Scientist: How does a binder cover a greasy patch with charged residues around its edge? That is the problem at this site on a type II secretion system F family protein from Pediococcus acidilactici.

The target sequence is: MAKLPTKYIRTTSTGKIPLADQAFIFSTMVDLLKMGISLRKSVDFIRIMRPSIAKPMQNVIEQLQRGQSFSAAFQPYVSTNIYYQLAIADQHGGLVRTLNTIAQIFTSQEQQRKNYGQ

The starting design, a 64-residue minibinder, is: MREKLAKRTAEEARRNPEVKRDFLEFAEDIREDAESGDSDDSDSDKALIRFLDAIEKRIKEGEQ

Computed backbone of the complex, before any changes:
Amino acid sequence: MAKLPTKYIRTTSTGKIPLADQAFIFSTMVDLLKMGISLRKSVDFIRIMRPSIAKPMQNVIEQLQRGQSFSAAFQPYVSTNIYYQLAIADQHGGLVRTLNTIAQIFTSQEQQRKNYGQ
Amino acid sequence: MREKLAKRTAEEARRNPEVKRDFLEFAEDIREDAESGDSDDSDSDKALIRFLDAIEKRIKEGEQ
Repeated sequence: MAKLPTKYIRTTSTGKIPLADQAFIFSTMVDLLKMGISLRKSVDFIRIMRPSIAKPMQNVIEQLQRGQSFSAAFQPYVSTNIYYQLAIADQHGGLVRTLNTIAQIFTSQEQQRKNYGQ
Repeated sequence: MREKLAKRTAEEARRNPEVKRDFLEFAEDIREDAESGDSDDSDSDKALIRFLDAIEKRIKEGEQ
């Protein structure tokens, strides 16, 4: 079987979703959830709109369909700190508020990274 | 807020033909599921359909 081209299979060295993509995911989810769209449909929309992360988004959808919590579904793809914040929201509520806080952290981190010129 | 996301989404779809095609197929699939009554969350589906309709309208407006 011939090897697939690199651009056809996106590889991540750690399996985590790139930070810019996480910022997109969480900010978009805030907007969609505020509209009344379900978690699963929100992730499904993100899968369509950002093909480079379609595979991890599909896995998240499957985990949610199996009844996994939002935090558990995202655990392989985010830092431990982000996972703990999501897990707290799963236990105590306030997921939209938590997602907004996470999205703001990524926006701040992107600003700092660009300011260093690296 | 809903307007900003719909606008950004329409701009991305216009710039990436693969995304546009997949978006339109996704929107049709959601509409079919809602019409058949197989959906287990009809309120979420209605909200999503309204959002998808707004995006399609903006895509068409940008193509004139």

Colleague: Its three helices face the target's nonpolar Leu32, Met35, Ile37, Phe45, Ile48 and Met49, bordered by Asp31, Lys41 and Asp44. Every structure and change in binding here is computed, not measured.

Scientist: Take lysine in place of the binder's Arg8, which has no steady contact, and phenylalanine in place of Ala47, which grazes target Met35, Gly36 and Ile37. Before I order that, does it hurt binding?

Colleague: No, it's predicted to be neutral, so the starting design stays. Phe47 rests against target Met35 and Gly36, but binder Glu12 loses target Met49.

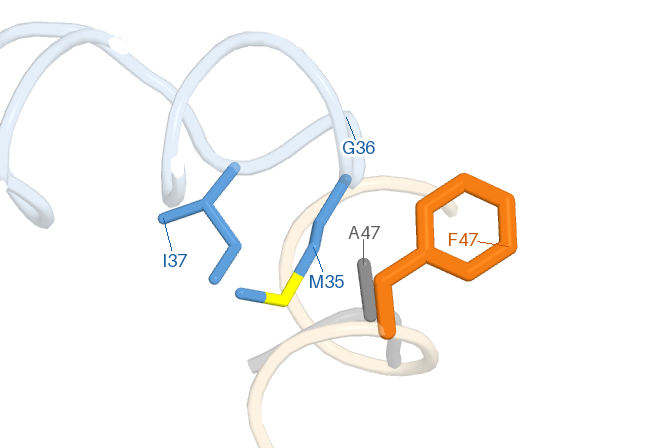
Phenylalanine (new, orange) in place of Ala47 (old, gray), beside target Met35, Gly36 and Ile37 (blue). Each close-up shows one of several predicted models, with close polar atoms joined by dashes; the discussion ignores those that don't recur across predictions.

Scientist: In helix 2, Phe26 lies against target Asp44, Phe45 and Ile48. Is arginine in its place an upgrade or a downgrade?

Colleague: A predicted downgrade. Arginine forms a salt bridge with Asp44 and keeps Ile48 but loses Phe45, while binder Ile30 leaves target Lys41. The charge pair apparently can't repay the lost packing.

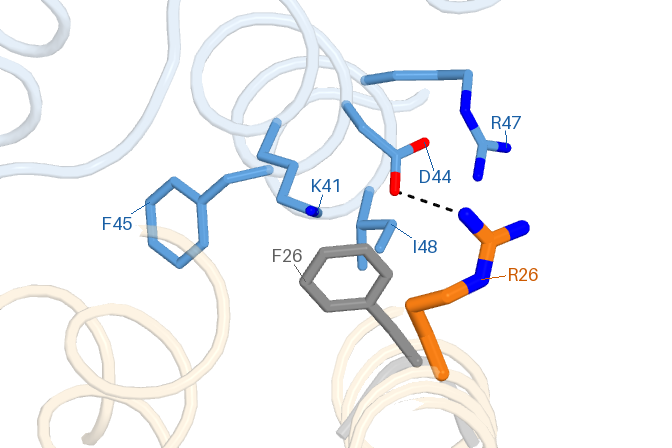
Arginine in place of Phe26, near target Asp44, Phe45 and Ile48.

Scientist: Would lysine in place of both Arg2, which touches target Met35, and Ala47 improve our design?

Colleague: No, it's modelled as a lateral change. Lys2 keeps Met35 and Lys47 meets target Gly36, while binder Met1 loses target Asp31.

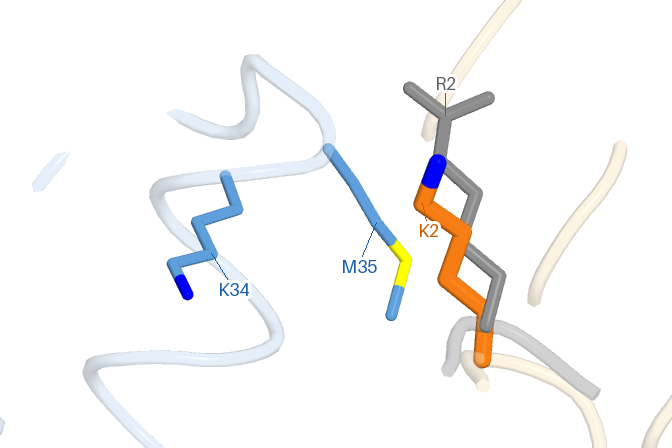
Lysine in place of Arg2, near target Lys34 and Met35.

Scientist: Should phenylalanine in place of Arg2, alone, bind worse than the starting design?

Colleague: No, about the same is expected. The ring also touches target Met35, suggesting that this contact accepts quite different side chains.

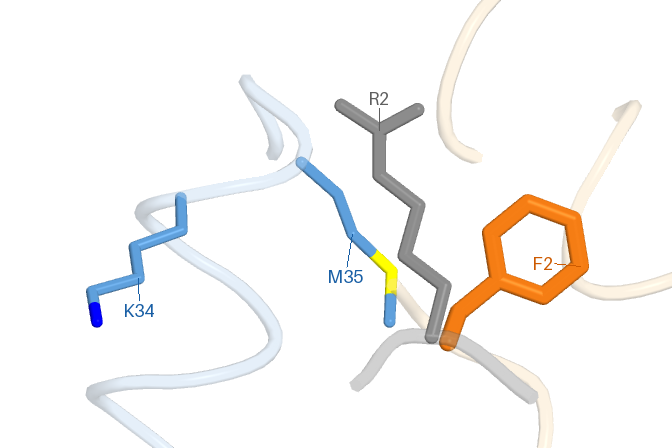
Phenylalanine in place of Arg2, near target Lys34 and Met35.

Scientist: Glu12, in helix 1, leans on target Met49. With isoleucine in its place, would the binder lose grip?

Colleague: No, its predicted grip tightens, making this the current lead. Ile12 touches the same methionine, whose nonpolar side chain probably prefers a hydrocarbon neighbor to a charged one.

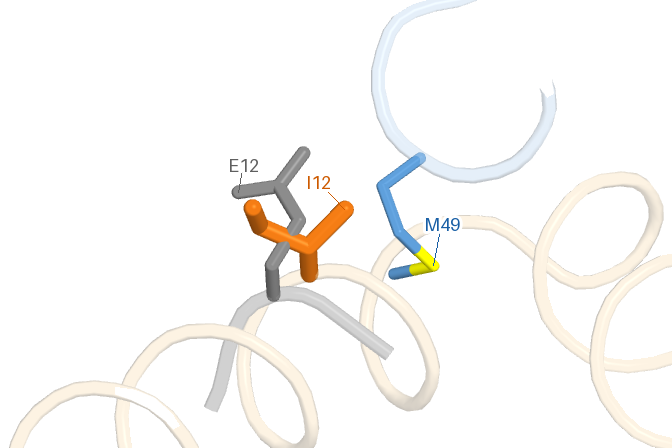
Isoleucine in place of Glu12, beside target Met49.

Scientist: In helix 3, Leu48 sits against target Ile37 and Lys41. Does tyrosine in its place hurt binding?

Colleague: Yes, predicted binding suffers. Tyrosine keeps both partners, but binder Ser44 loses its hydrogen bond to the target's Ser38 backbone, and binder Asp22 and Ile30 lose contacts too. The larger ring may push its neighbors away.

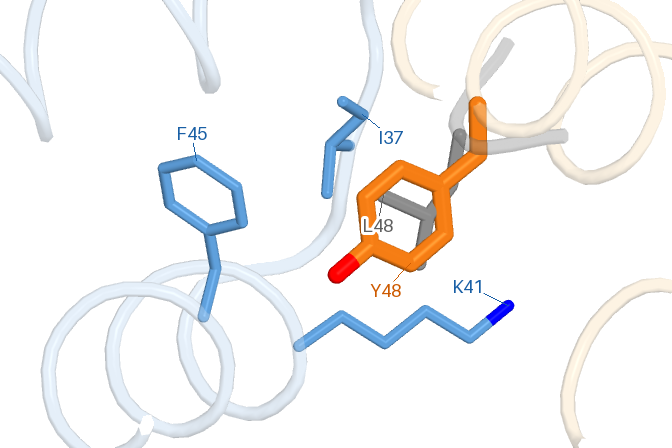
Tyrosine in place of Leu48, near target Ile37, Lys41 and Phe45.

Scientist: Consider tyrosine in place of Ile12, beside target Met49, with glycine in place of Phe51, which covers target Leu32, Met35 and Phe45. Upgrade or downgrade?

Colleague: A large predicted downgrade. Tyr12 reaches target Met49 and Pro51, but Gly51 only brushes Met35. Glycine probably leaves a cavity and loosens helix 3, though neither swap is seen alone.

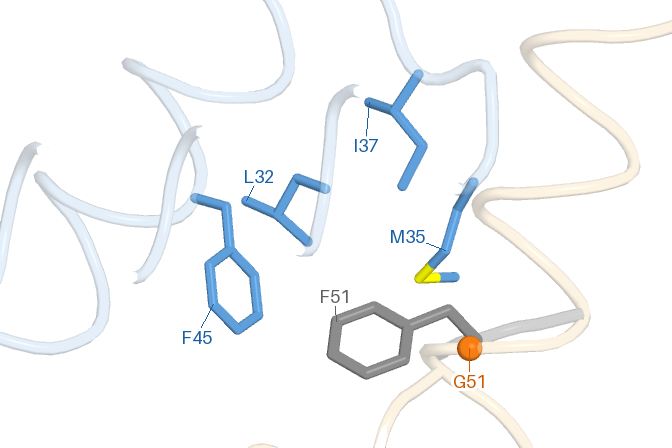
Glycine in place of Phe51, near target Leu32, Met35, Ile37 and Phe45.

Scientist: Would it improve the current lead to put methionine in place of Arg2, beside target Met35, and threonine in place of Leu5, which contacts target Thr28 and Leu32?

Colleague: Yes, a computed improvement, and both carry forward. Met2 keeps Met35, while Thr5 trades the leucine's packing for a hydrogen bond to target Asp31. A small hydroxyl group may suit that polar edge, but either swap could be responsible.

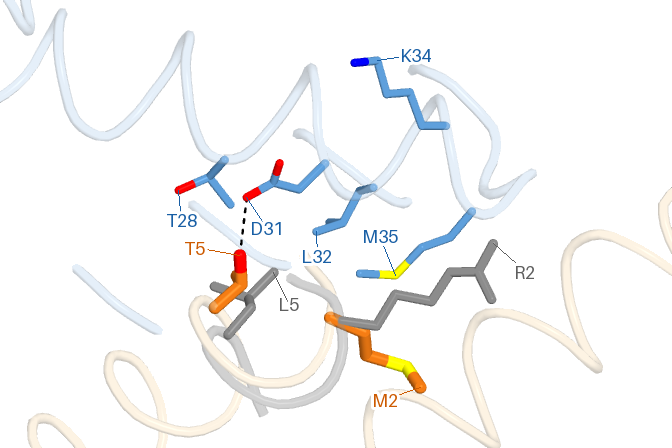
Threonine in place of Leu5 and methionine in place of Arg2, near target Thr28, Asp31 and Met35.

Scientist: Now histidine in place of that Thr5, with phenylalanine in place of Ile55, which touches target Phe45. Should this variant bind worse?

Colleague: Yes, far worse in the prediction. His5 meets target Thr28 without the Asp31 bond. Phe55 shifts from Phe45 to target Met49, which binder Ile12 loses. The bigger side chains may disturb the fit, singly or together.

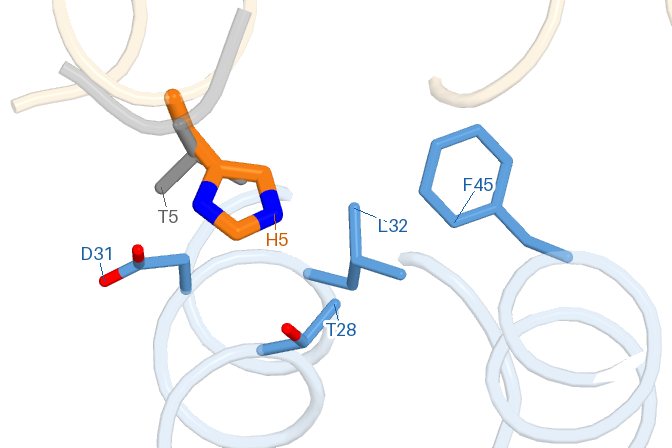
Histidine in place of Thr5, near target Thr28, Asp31 and Leu32.

Scientist: Would we lose grip with arginine in place of Lys4, which has no steady partner, and phenylalanine in place of Thr9, which touches target Phe45 and Met49?

Colleague: No, the modelled grip tightens, and both join the current lead. Phe9 keeps those partners and adds target Phe24 and Thr28, while Arg4 makes no lasting contact. Wider nonpolar coverage is the likely reason, although the swaps aren't separated.

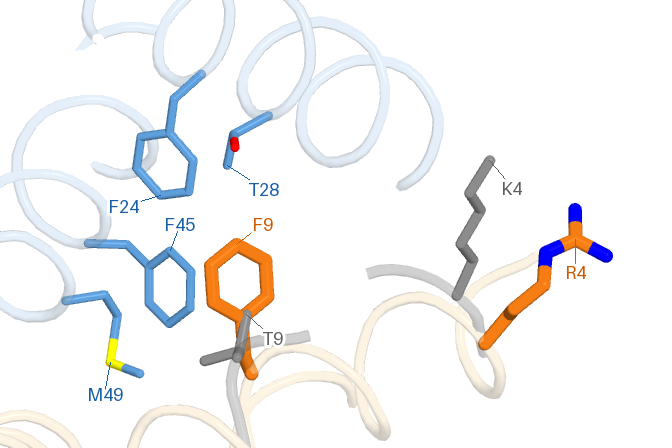
Phenylalanine in place of Thr9 and arginine in place of Lys4, with target Phe24, Thr28, Phe45 and Met49.

Scientist: Binder Ala47 now rests on target Gly36. Before I order lysine in its place, does that hurt?

Colleague: No, it's computed as essentially neutral, so alanine stays. Lysine keeps Gly36. Binder Thr5 loses its hydrogen bond to target Asp31, which suggests that bond is dispensable.

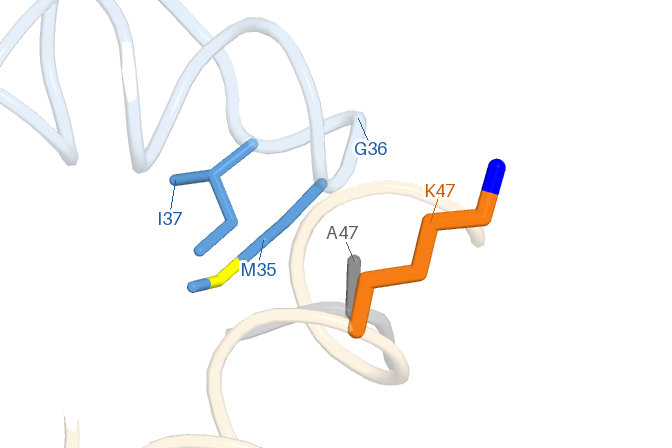
Lysine in place of Ala47, near target Met35, Gly36 and Ile37.

Scientist: Is that same swap an upgrade or a downgrade alongside lysine in place of Arg50, which has no steady contact?

Colleague: Neither; a predicted sideways move. Lys47 again touches target Gly36, the Asp31 bond again goes, and Lys50 finds no stable partner.

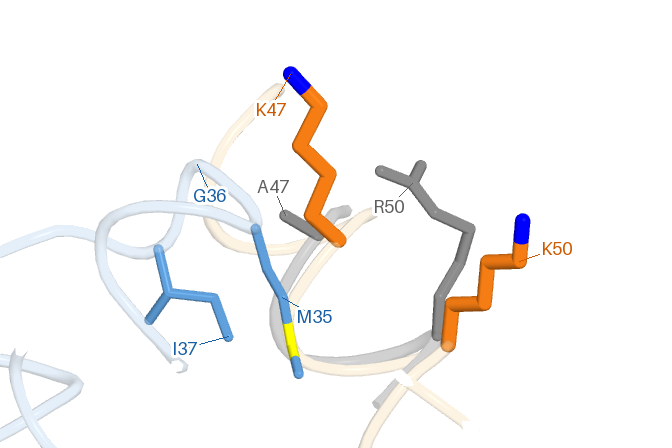
Lysines in place of Ala47 and Arg50, with target Met35, Gly36 and Ile37.

Scientist: Take leucine in place of Phe26, against target Asp44, Phe45 and Ile48, and methionine in place of Leu48, against target Ile37 and Lys41. Would they improve things?

Colleague: No, a predicted setback. Leu26 loses Asp44, and Met48 trades Lys41 for Phe45, although binder Asp22 gains target Ile48. Both swaps stay nonpolar, so shape probably matters too.

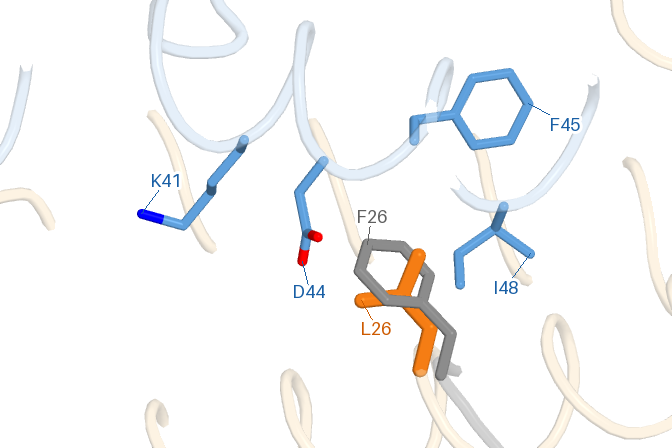
Leucine in place of Phe26, near target Asp44, Phe45 and Ile48.

Scientist: Binder Phe9 spans target Phe24, Thr28, Phe45 and Met49. Should valine in its place, with aspartate in place of that same Leu48, bind worse than the current lead?

Colleague: Yes, it's predicted to be far worse. No reliable bound arrangement emerges, so contacts can't explain it. Shrinking one nonpolar side chain and replacing another with a charge could each cost something.

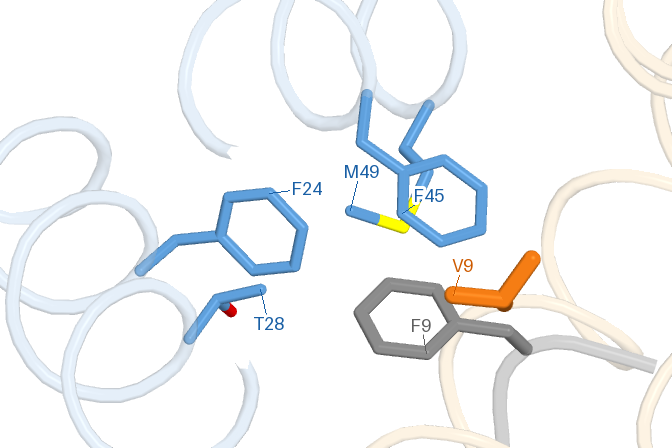
Valine in place of Phe9, with target Phe24, Thr28, Phe45 and Met49.

Scientist: Would it lose grip with isoleucine in place of Phe9 and glycine in place of Ala47, next to target Gly36?

Colleague: Yes, the predicted grip loosens greatly. Ile9 keeps the ring's partners except target Thr28, Gly47 has no steady contact, and binder Phe51 loses target Ile37. Less coverage and a more flexible helix may both contribute.

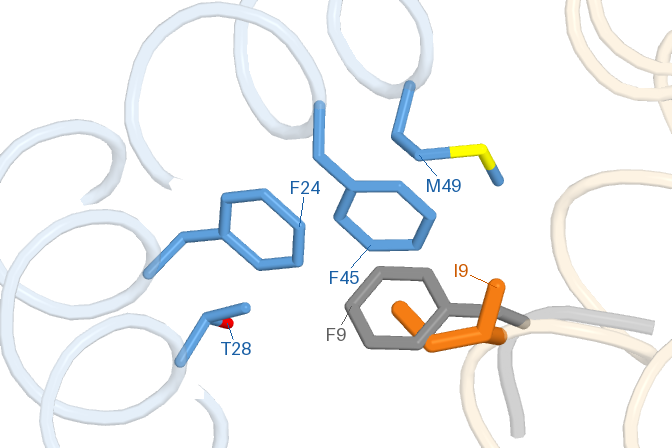
Isoleucine in place of Phe9, near target Phe24, Thr28, Phe45 and Met49.

Scientist: Does it hurt to put tryptophan in place of Met2, on target Met35, and isoleucine in place of Leu52, on target Phe45?

Colleague: Yes, modelled binding suffers. Trp2 keeps Met35, but Ile52 leaves Phe45, and binder Thr5 loses its hydrogen bond. Isoleucine's earlier branching may spoil the reach to Phe45, though tryptophan could share the blame.

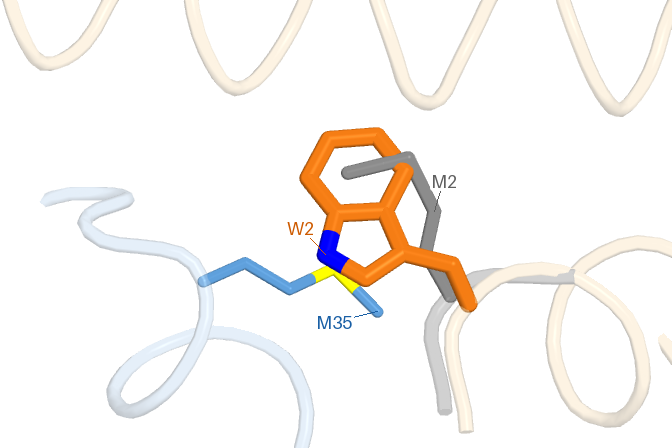
Tryptophan in place of Met2, beside target Met35.

Scientist: And histidine in place of Ala47, by target Gly36, with lysine in place of the unengaged Arg50: upgrade or downgrade?

Colleague: Neither, by prediction. His47 touches target Met35 and Gly36 and hydrogen-bonds to the Met35 backbone, while binder Asp22 gains target Ile48. The new bond may merely replace one to water.

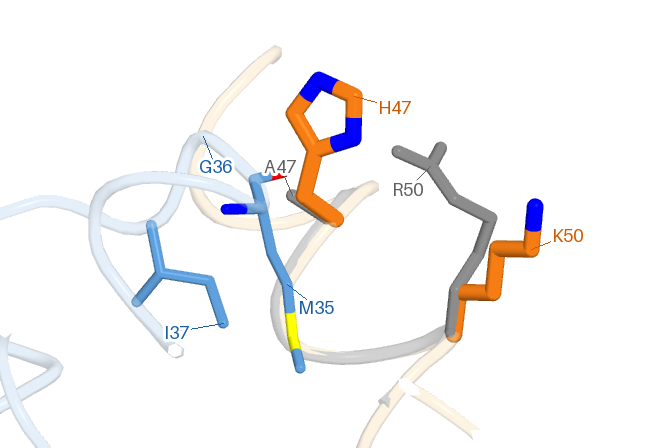
Histidine in place of Ala47 and lysine in place of Arg50, with target Met35, Gly36 and Ile37.

Scientist: Which design comes out best overall?

Colleague: The one carrying Met2, Arg4, Thr5, Phe9 and Ile12, predicted to bind far better than the start, with a confidently modelled interface.

Its sequence is: MMERTAKRFAEIARRNPEVKRDFLEFAEDIREDAESGDSDDSDSDKALIRFLDAIEKRIKEGEQ

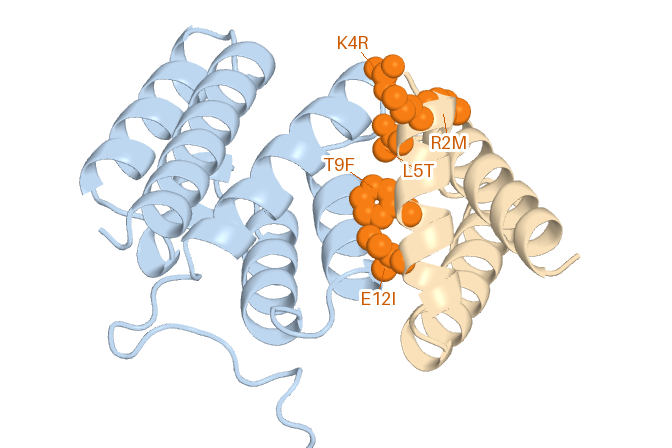
The final complex, with the target pale blue, the binder pale orange and its changed side chains as orange spheres.

Scientist: So what does this target want from a binder?

Colleague: The predictions favor closely fitted nonpolar cover around target Phe45 and Met49. On the binder, that means phenylalanines at 9, 26 and 51, isoleucine over glutamate at 12, and aliphatic Leu48, Leu52 and Ile55, though only 12, 26 and 48 have evidence from single swaps. At the edge, binder Met2 with a small, polar Thr5 is favored, while positions 2 and 47 accept varied side chains.

They disfavor trading the Phe26 ring for a salt bridge or crowding position 48 with tyrosine. Paired swaps also warn against shrinking Phe9, putting charge at 48, or placing glycine in helix 3. An added polar bond, by itself, is no assurance of better predicted binding.